# Designing a minibinder against a HotDog ACOT-type domain

The target is a HotDog ACOT-type domain-containing protein. The HotDog fold is well known from thioesterases, enzymes that cut acyl groups from coenzyme A. The binder is a minibinder of 74 residues, changed by a few mutations at a time, each mutant built on the best design so far, which I call the parent. Everything said here about structure and binding comes from computer prediction, not from the bench.

Target sequence: MDLKNMGEPKIKIVAMPRDTNPAGNIFGGWILAQIDKAGAVAAREVAPIRVVTISFKEVIFKEPVFVGDLVSCYAKIIGVGKTSIRVKVDVIVQRLNEDNKVVKIPVTSAEVTYVSVDRAGNKRVIDEDLKKLCGF

Starting binder sequence: MLRFESKKQKLILEVMQNDDGEILMDFKDLNGKILLSDHIAIRDKERGEAFIKELEKNPGDFSKSLVVVAAFFR

The predicted pose of the binder on its target:
Amino acid sequence: MDLKNMGEPKIKIVAMPRDTNPAGNIFGGWILAQIDKAGAVAAREVAPIRVVTISFKEVIFKEPVFVGDLVSCYAKIIGVGKTSIRVKVDVIVQRLNEDNKVVKIPVTSAEVTYVSVDRAGNKRVIDEDLKKLCGF
Amino acid sequence: MLRFESKKQKLILEVMQNDDGEILMDFKDLNGKILLSDHIAIRDKERGEAFIKELEKNPGDFSKSLVVVAAFFR
């Protein structure tokens, strides 16, 4: 993973005490929710009305997330079908290490698939011009 | 206890409701090593029961289980 060339995160949020279990660790469910939101933001580049989350795959839990971590979710479209959008999401945290220096730590990654839908929830064919503008 | 396994993704999701109605949730590898544990993922009994009911709509379906988790914690 190249931390220098990830562009702007789709979500940037501080992990709060209300997001923790009793042991002080951030909920895995919360992390998956952030991944889903970030992927949806990216998917709207080719599916601007609405998207529906279809699947998670290639989910990798690398490191725990703690209260006070600045959580950044980077999302990039990696494939566009007729109505489907595949998005790679990488979750990076910033925290202070033992020497009080800011470090960036990859904590979770996943591939999420979305489907383009209209306002009624029916599948909507992705505009070929939008697809081309995003390099697909 | 609910269990969702994907041999392809090499992951297991286990979800249980304790005697107090709280939801515990573990992600494990195929050897049973805990990769991530939410010792109390949901405290509210009513919300926990709703979560279990959603997961039970697609029993054993790992792909759907993660979609349900992500949606429920949004």
């Amino acid at each position: 993973m190249d931390l220098k060339n990830m562009g702007e995160p789709k979500i940037k949020i501080v992990a709060m005490p209300r997001d923790t279990n009793p042991a002080g660790n951030i909920f895995g469910g919360w992390i998956l929710a952030q991944i889903d939101k970030a992927g949806a933001v990216a998917a709207r580049e080719v599916a601007p009305i609405r998207v529906v989350t279809i699947s998670f795959k290639e989910v990798i839990f690398k490191e725990p997330v703690f209260v006070g971590d600045l959580v950044s979710c980077y999302a990039k479209i990696i494939g566009v079908g007729k109505t489907s959008i595949r998005v790679k999401v990488d979750v990076i945290v910033q925290r202070l290490n033992e020497d009080n220096k800011v470090v960036k730590i990859p904590v979770t990654s996943a591939e999420v698939t979305y489907v383009s839908v209209d306002r009624a929830g029916n599948k909507r064919v992705i505009d070929e011009d939008l697809k081309k503008l995003c390099g697909f | 206890m609910l269990r969702f396994e994907s041999k392809k993704q090499k992951l297991i999701l286990e979800v249980m409701q304790n005697d107090d109605g709280e939801i515990l949730m573990d992600f494990k590898d195929l050897n049973g090593k805990i990769l991530l544990s939410d010792h109390i993922a949901i405290r509210d009994k009513e919300r926990g029961e709703a979560f279990i009911k959603e997961l039970e709509k697609n029993p054993g379906d790992f792909s759907k289980s993660l979609v349900v988790v992500a949606a429920f914690f949004r």

The target site combines three surfaces. A helix contributes G29, W30, L32, A33, D36 and K37. A strand running from T53 to K57 lies beside it. Loops supply the rest, including N21, I26, F27, G28, E58, V59 and F61. The site is therefore greasy in the middle (L32, F56, V59, F61), with charges around it and exposed backbone that can hydrogen bond.

In the starting model, the binder's helix 2 covers the target's strand and helix through L66, V67, V69, A70 and F73, while R74 forms a salt bridge with the target's D36. Binder F27 packs against the target's L32 and F61. Binder D38 bonds to the backbone of the target's G28 and G29, and binder Q9 to the backbone of F56 and E58.

## Helix 2 over the target's strand

The first mutant combined I40P, V67A and F73M. Loop residue I40 only grazed the target's P22 and F27. On helix 2, V67 packed on T53, S55 and F56, and F73 packed on G29. In silico, the triple variant's affinity improved over the parent, and it became the new parent. A67 kept only T53, M73 stayed on G29, and P40 still brushed F27. Elsewhere, binder S63 gained a backbone pairing with the target's F56, and L66 reached L32. The smaller alanine may let the helix settle closer, but the three changes can't be separated.

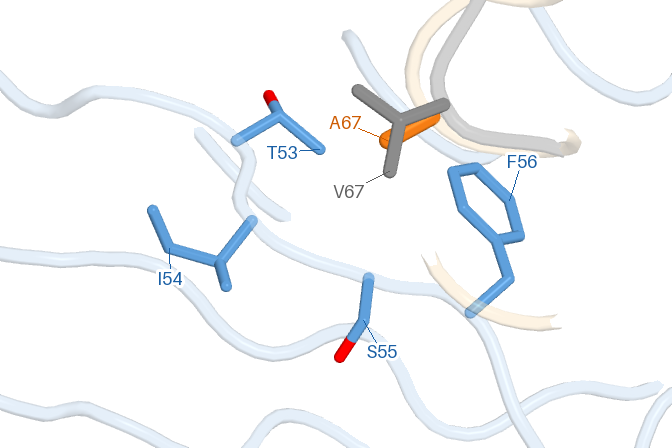
Binder mutation V67A near the target's T53, I54, S55 and F56, with the old side chain in gray, the new one in orange and the target's residues in blue. The close-ups each come from a single predicted structure, whose polar contacts are dashed; the description keeps to bonds found in a majority of the models.

Next came D20E and A71R. D20 sits in a loop with no lasting contact to the target, and A71, on helix 2, only grazed the target's D36. Carrying both mutations, the binder was predicted to form a stronger interaction than the parent's, so the pair was kept. E20 still touched nothing steadily, and R71 was still only near D36. A positive charge close to that acid is a plausible help, though the contacts hardly changed.

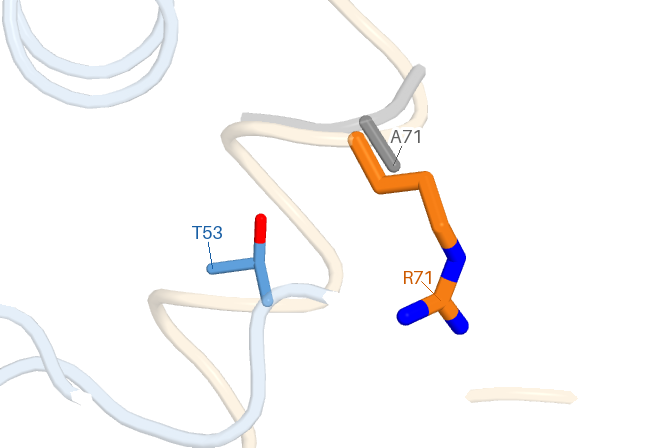
Binder mutation A71R, shown with the target's T53.

## Strand 4, its loop and the start of the helix

L36V and P40E were tried together. L36, on strand 4, packed on the target's F61, and P40 grazed F27. The double variant's predicted affinity for the target decreased greatly, and the parent stayed. Yet V36 held F61 and added G28, E40 still brushed F27, and binder M73 picked up F27 as well. The contacts don't explain this loss.

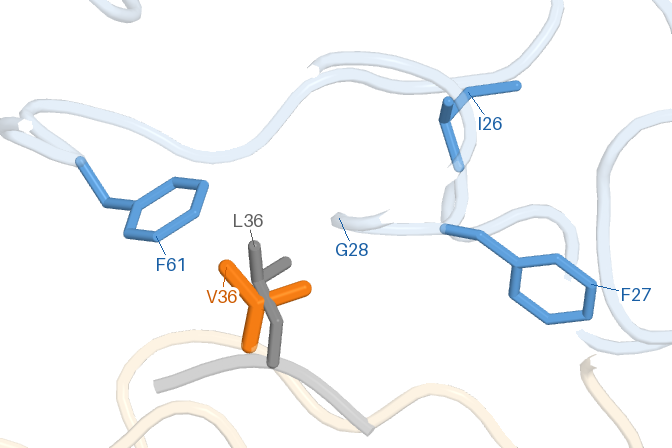
Binder mutation L36V beside the target's I26, F27, G28 and F61.

S63I and K64F changed neighbors on helix 2. S63 paired with the target's F56 through its backbone and also bonded to F56's backbone with its side chain, while K64 lightly touched I54 and S55. Together, S63I and K64F were predicted to be a heavy loss for binding, and they were dropped. The model gave no reliable placement for either new residue. Isoleucine has no polar group to replace serine's side-chain bond, which may be part of the trouble.

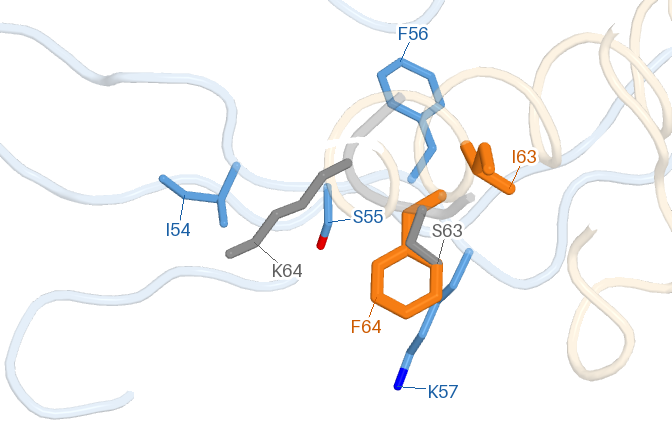
Binder mutations S63I and K64F, laid onto the earlier design's pose, near the target's I54, S55, F56 and K57.

Another mutant carried M25K, P40I and K64R. M25, on strand 3, lightly touched the target's G29; P40 brushed F27; K64 brushed I54 and S55. In silico, this variant's affinity declined sharply relative to the parent, which remained in place. K25 and R64 kept their light contacts, and I40 lost its own. Such small shifts don't account for so large a drop.

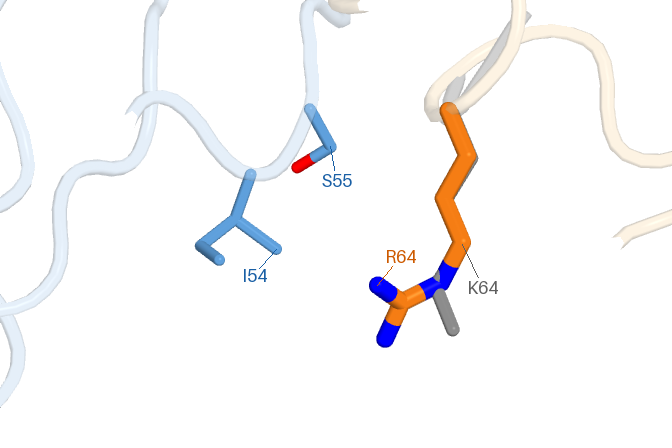
Binder mutation K64R near the target's I54 and S55.

## The middle of the helix

A67V and R71A were paired next. A67 packed on the target's T53 and S55, and R71 sat near D36. Carrying them, the binder was expected to interact more weakly than the parent, and the parent was kept. V67 added F56 to its contacts, and binder Q9 gained a bond to F56's backbone, but S63's backbone pairing with F56 vanished and A71 touched nothing steadily. Losing the positive charge near D36 may have hurt, although A67V could equally be to blame.

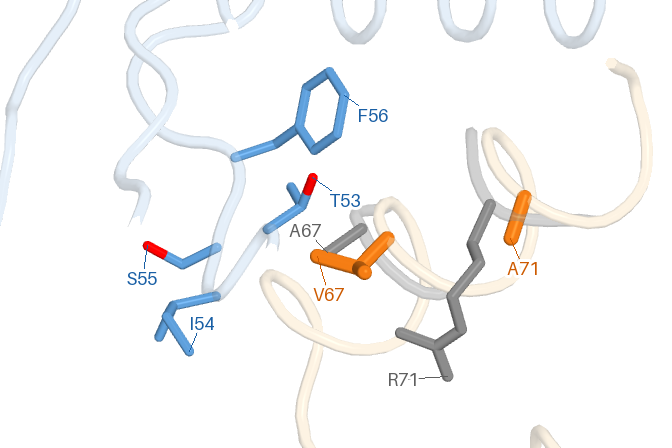
Binder mutations A67V and R71A near the target's T53, I54, S55 and F56.

H39I and A67W followed. H39, in a loop, grazed the target's N21 and F27, while A67 packed on T53 and S55. The variant's predicted affinity decreased greatly, so neither mutation was carried forward. Neither new residue could be placed with confidence. Tryptophan is far larger than alanine, and the likeliest reading is that it doesn't fit between helix and strand.

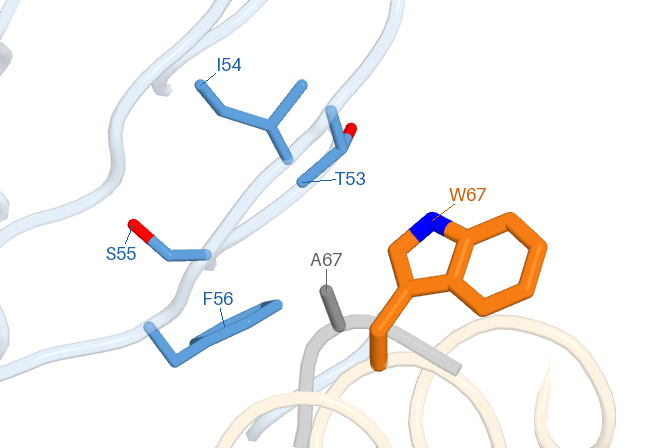
Binder mutation A67W against the target's T53, I54, S55 and F56.

One mutant joined S37N, A67N and A70R. S37 made a backbone hydrogen bond to the target's N21, A67 packed on T53 and S55, and A70 packed on L32, D36 and F56. The set was predicted to be a severe loss for binding, and the parent stood. The model settled on no dependable position for any of the three. Putting larger, polar side chains where two small alanines had packed is a reasonable suspect.

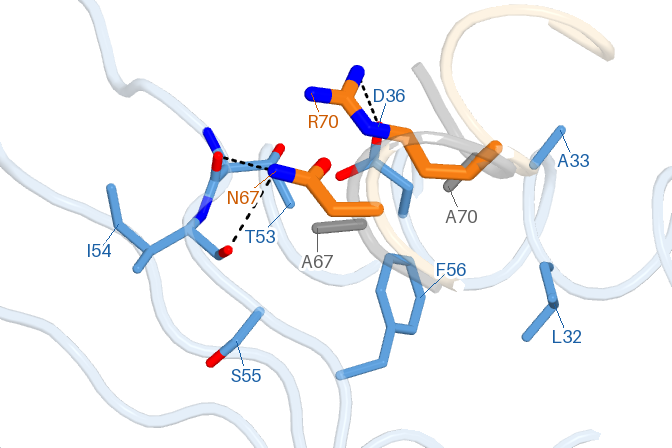
Binder mutations A67N and A70R near the target's L32, A33, D36, T53, I54, S55 and F56.

## The polar contacts at the edges

K8R and S37T came together. K8, in a loop, just reached the target's E58, and S37 bonded to N21 through its backbone. In silico, the variant's affinity was on par with the parent's, and the parent was retained. R8 formed a salt bridge with E58, and T37 kept the backbone bond while adding another to N21. Threonine keeps serine's hydroxyl, which fits the easy swap, but the extra polar contacts brought no predicted gain.

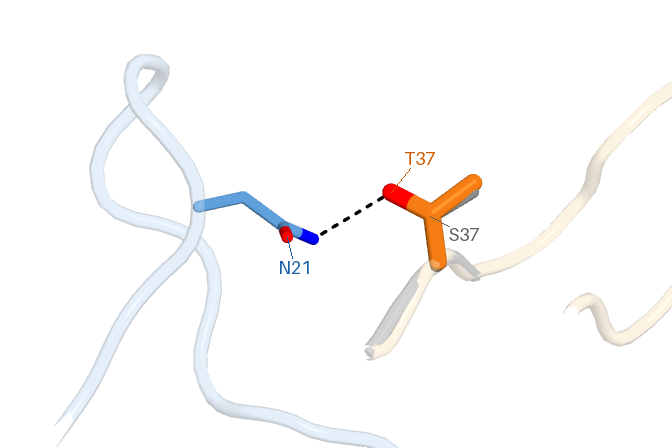
Binder mutation S37T beside the target's N21.

Q9L and V69A were tested as a pair. Q9 packed on the target's K57 and bonded with its side chain to the backbone of E58 and V59; V69, on helix 2, packed on L32. Carrying both, the binder was predicted to interact far more weakly than the parent, and they were left out. L9 packed on E58, and A69 only grazed L32. K8 gained a salt bridge with E58, and R71 a bond to T53's backbone, without rescuing the design. Leucine can't make glutamine's hydrogen bonds, a likely contributor.

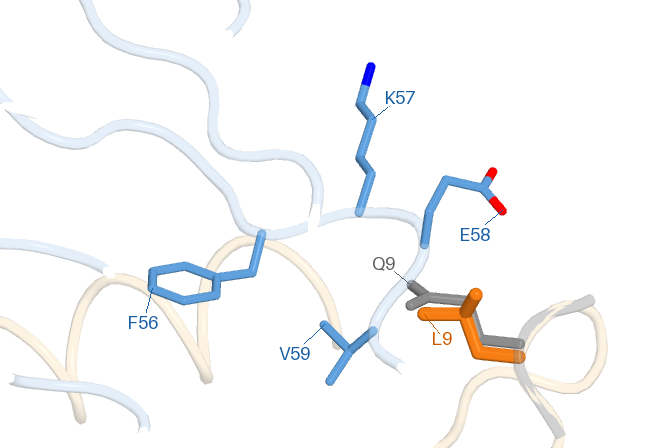
Binder mutation Q9L near the target's F56, K57, E58 and V59.

D38Y and V69I came next. D38, on strand 4, packed on the target's F27 and bonded to the backbone of G28 and G29, while V69 packed on L32. The variant's predicted affinity fell steeply, and the parent was unchanged. Y38 packed on F27 and G28 but kept only the bond to G28. I69 held L32, yet binder L11 lost V59, and binder F27 lost G28 and L32. Tyrosine's bulk may have disturbed the neighboring packing.

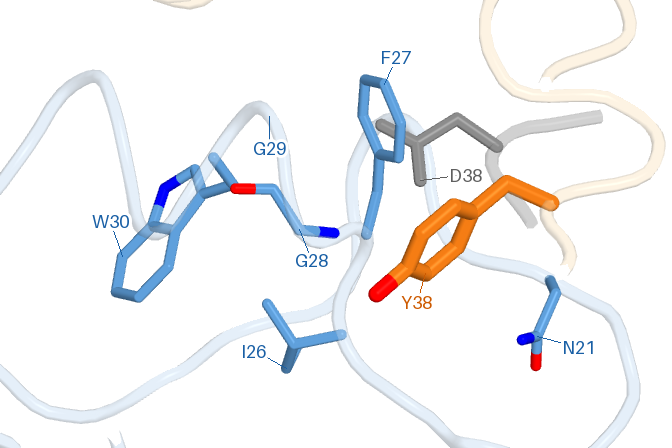
Binder mutation D38Y around the target's N21, I26, F27, G28, G29 and W30.

## Across the greasy center

L36M and S63W were combined. L36 packed on the target's F61, and S63 held F56 through both its backbone and its side chain. Together they were predicted to be a major loss for binding, and they went no further. Neither new residue had a trustworthy pose. Tryptophan is much bulkier than serine, which probably makes it hard to keep the helix so close to F56.

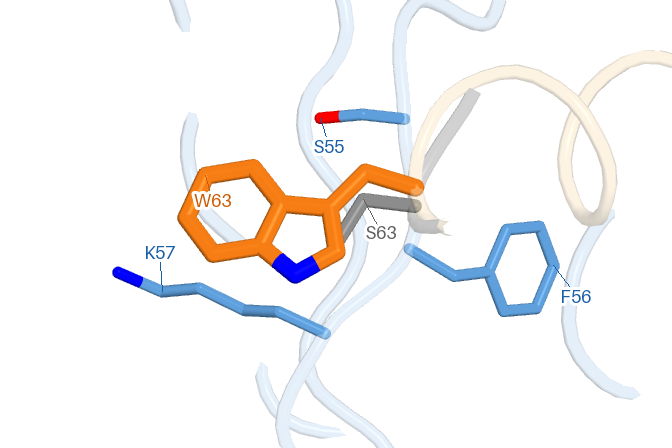
Binder mutation S63W near the target's S55, F56 and K57.

The next mutant carried L66F, V69L and R71E, all on helix 2. L66 packed on the target's L32, F56 and V59, V69 on L32, and R71 lay near D36. In silico, its affinity declined strongly relative to the parent, which stayed. F66 kept all three contacts, but L69 moved from L32 to G29, E71 touched nothing steadily, and Q9 lost its packing and both hydrogen bonds. Placing a negative charge near acidic D36 is one plausible cost.

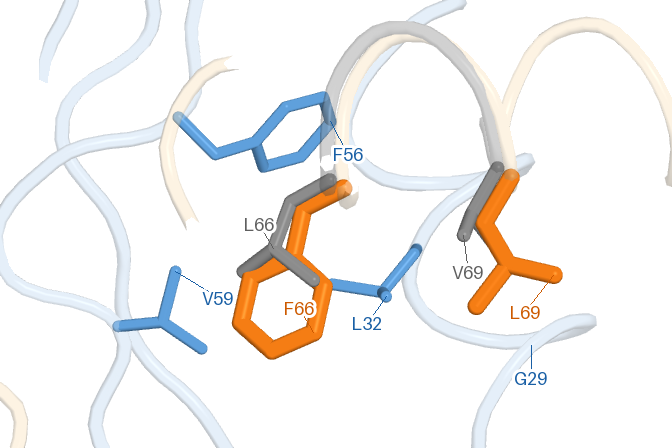
Binder mutations L66F and V69L around the target's G29, L32, F56 and V59.

D38G and L66T were introduced together. D38 packed on the target's F27 and bonded to the backbone of G28 and G29, and L66 packed on L32, F56 and V59. Carrying these mutations, the binder was predicted to hold the target much less strongly than the parent, so they were discarded. G38 merely brushed F27, and T66 lost V59. R71 gained contacts with T53. Glycine has no side chain to make aspartate's bonds, which probably matters.

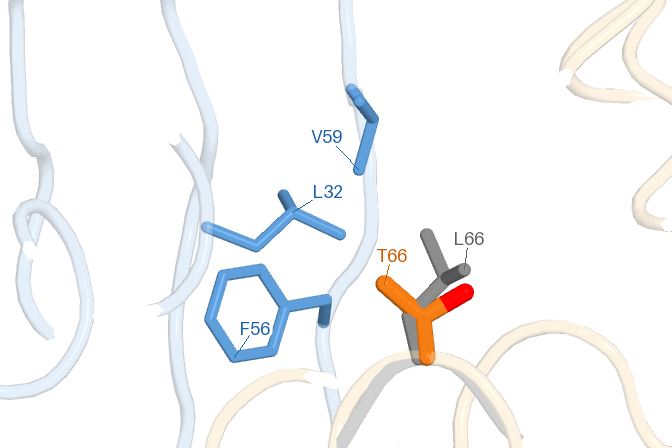
Binder mutation L66T near the target's L32, F56 and V59.

A70R and M73A sat near the end of helix 2. A70 packed on the target's L32, D36 and F56, and M73 on G29. The pair's predicted affinity for the target decreased greatly, and the parent held. R70 made a salt bridge with D36 and added A33 to its packing, and A73 stayed on G29. But R74 lost its own salt bridge with D36, and A67 lost T53 and S55. The bulky arginine may have pushed the helix out of place.

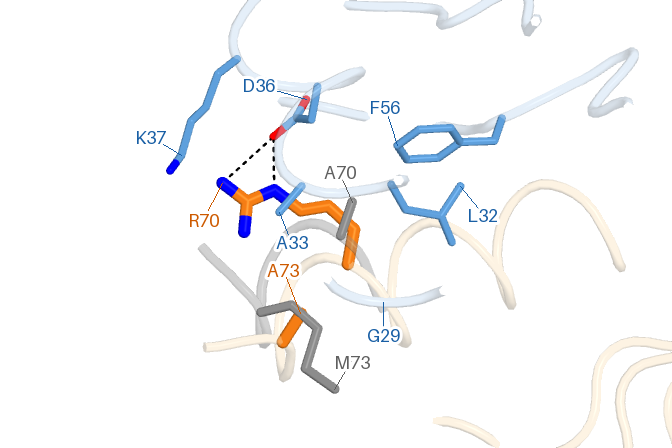
Binder mutations A70R and M73A near the target's G29, L32, A33, D36, K37 and F56.

H39K and A67V made up the following mutant. H39 grazed the target's N21 and F27, and A67 packed on T53 and S55. The pair was predicted to be a loss for binding and was not adopted. K39 brushed P22 and F27, while V67 packed on T53, S55 and F56. This was the second decline with A67V, each time beside a different partner, so the larger side chain may cost more than its added contact returns.

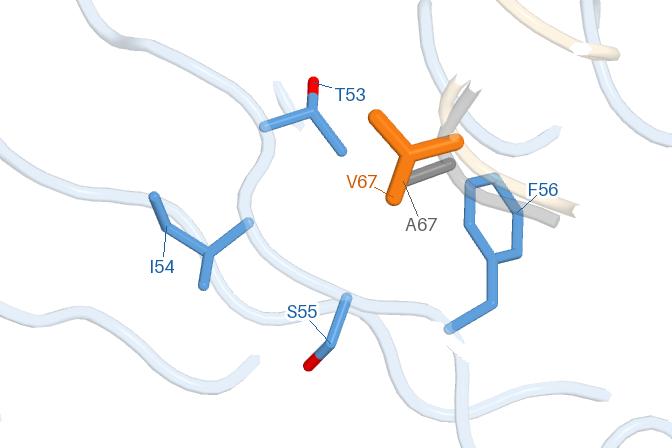
Binder mutation A67V against the target's T53, I54, S55 and F56.

## Strands 3 and 4 against the target's loop

F27S, D38N and K64Y were tried at once. Binder F27, on strand 3, packed on the target's G28, L32 and F61; D38 packed on the target's F27 and bonded to the backbone of G28 and G29; K64 lightly touched I54 and S55. In silico, the variant's affinity dropped far below the parent's, and the parent remained. None of the new residues was placed with confidence. Small, polar serine can't replace phenylalanine's greasy surface, a likely part of the loss.

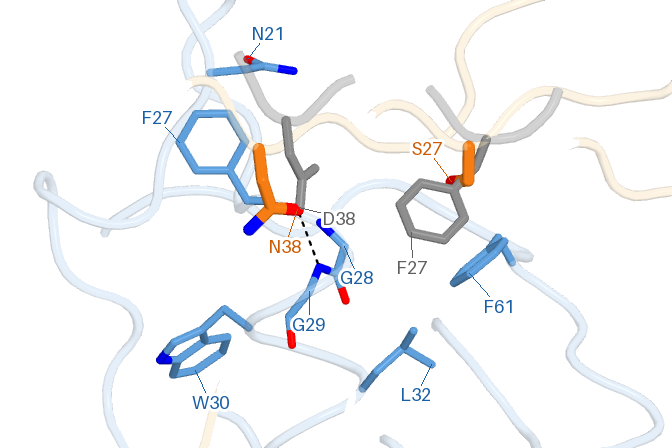
Binder mutations F27S and D38N near the target's N21, F27, G28, G29, W30, L32 and F61.

L36A and G60D formed another pair. L36 packed on the target's F61, and G60, in a loop, had no lasting contact. Carrying both, the binder was predicted to interact more strongly than the parent, and it became the new parent. A36 packed on I26 and F61, binder L35 joined on F61, S37 paired its backbone with I26, and binder F27 reached G29. D38 lost F27, A67 lost T53 and V69 lost L32. The smaller alanine may let strand 4 sit closer, but L36V, also smaller, had failed beside P40E, so size alone is not a proven cause.

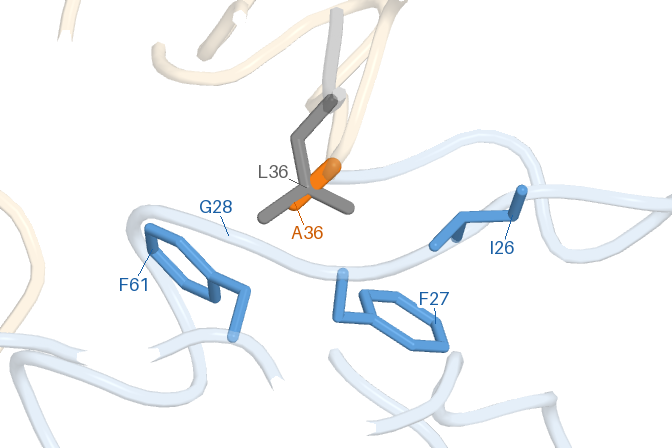
Binder mutation L36A near the target's I26, F27, G28 and F61.

D38S and A67K were then made in this new parent. D38 packed on the target's G28 and bonded to the backbone of G28, G29 and W30, while A67 packed on S55. The variant's predicted affinity decreased greatly, and the parent was kept. S38 packed on F27 but made none of the aspartate's bonds. K67 bonded to T53's backbone and packed on T53, I54 and F56, yet S37 lost its pairing with I26 and R71 its bond to T53. Serine is shorter than aspartate and uncharged, which may be why those bonds went.

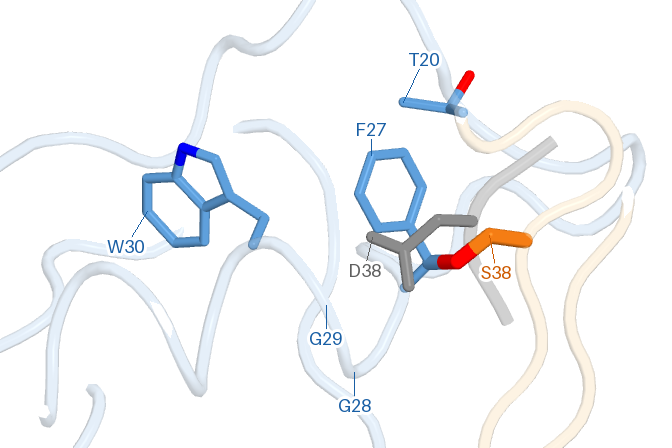
Binder mutation D38S near the target's T20, F27, G28, G29 and W30.

## The finished design

The best design is the parent that carries I40P, V67A, F73M, D20E, A71R, L36A and G60D. Its predicted affinity is far better than the starting binder's, and its modelled interface is confident.

Final binder sequence: MLRFESKKQKLILEVMQNDEGEILMDFKDLNGKILASDHPAIRDKERGEAFIKELEKNPDDFSKSLAVVARFMR

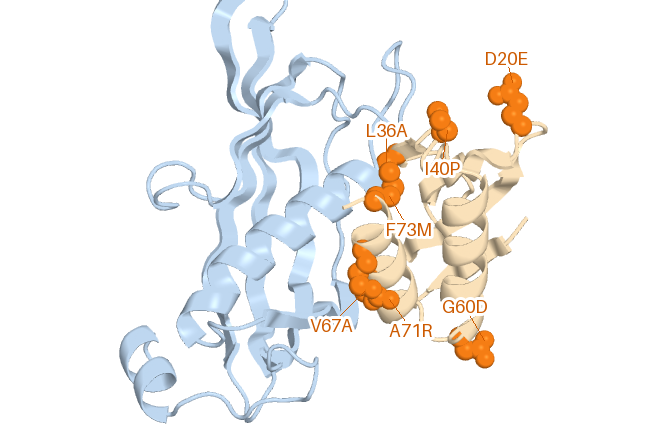
The whole final complex, with the target in pale blue, the binder in pale orange and the side chains that differ from the start as orange spheres.

## What this target wants from a binder

The predictions favor a helix that lies close to the target's strand. That means small residues at 67 and 70: alanine was best at both, and valine, tryptophan, asparagine or lysine at 67 and arginine at 70 all came with losses. Serine at 63 suits the backbone of the target's F56, and both larger replacements failed in company.

Around that, they favor greasy side chains for the target's center: phenylalanine at 27, leucine at 66 and valine at 69. Every substitute there accompanied a large drop, always alongside other mutations. At 36, alanine did best, though it arrived with G60D.

At the edges, the target's exposed backbone calls for side chains that can hydrogen bond. Aspartate at 38 looks the most demanding, since tyrosine, glycine, asparagine and serine each came with a large loss. Glutamine at 9 seems to play a similar part, while 37 accepts serine or threonine. Near the target's D36, positive charge is favored: R74 makes the salt bridge, and R71 outdid alanine and glutamate in mixed sets.

What to avoid is bulk under the helix, a negative charge facing D36, and the assumption that more contacts mean tighter binding. Several mutants gained contacts or salt bridges and were still predicted to bind no better, or much worse.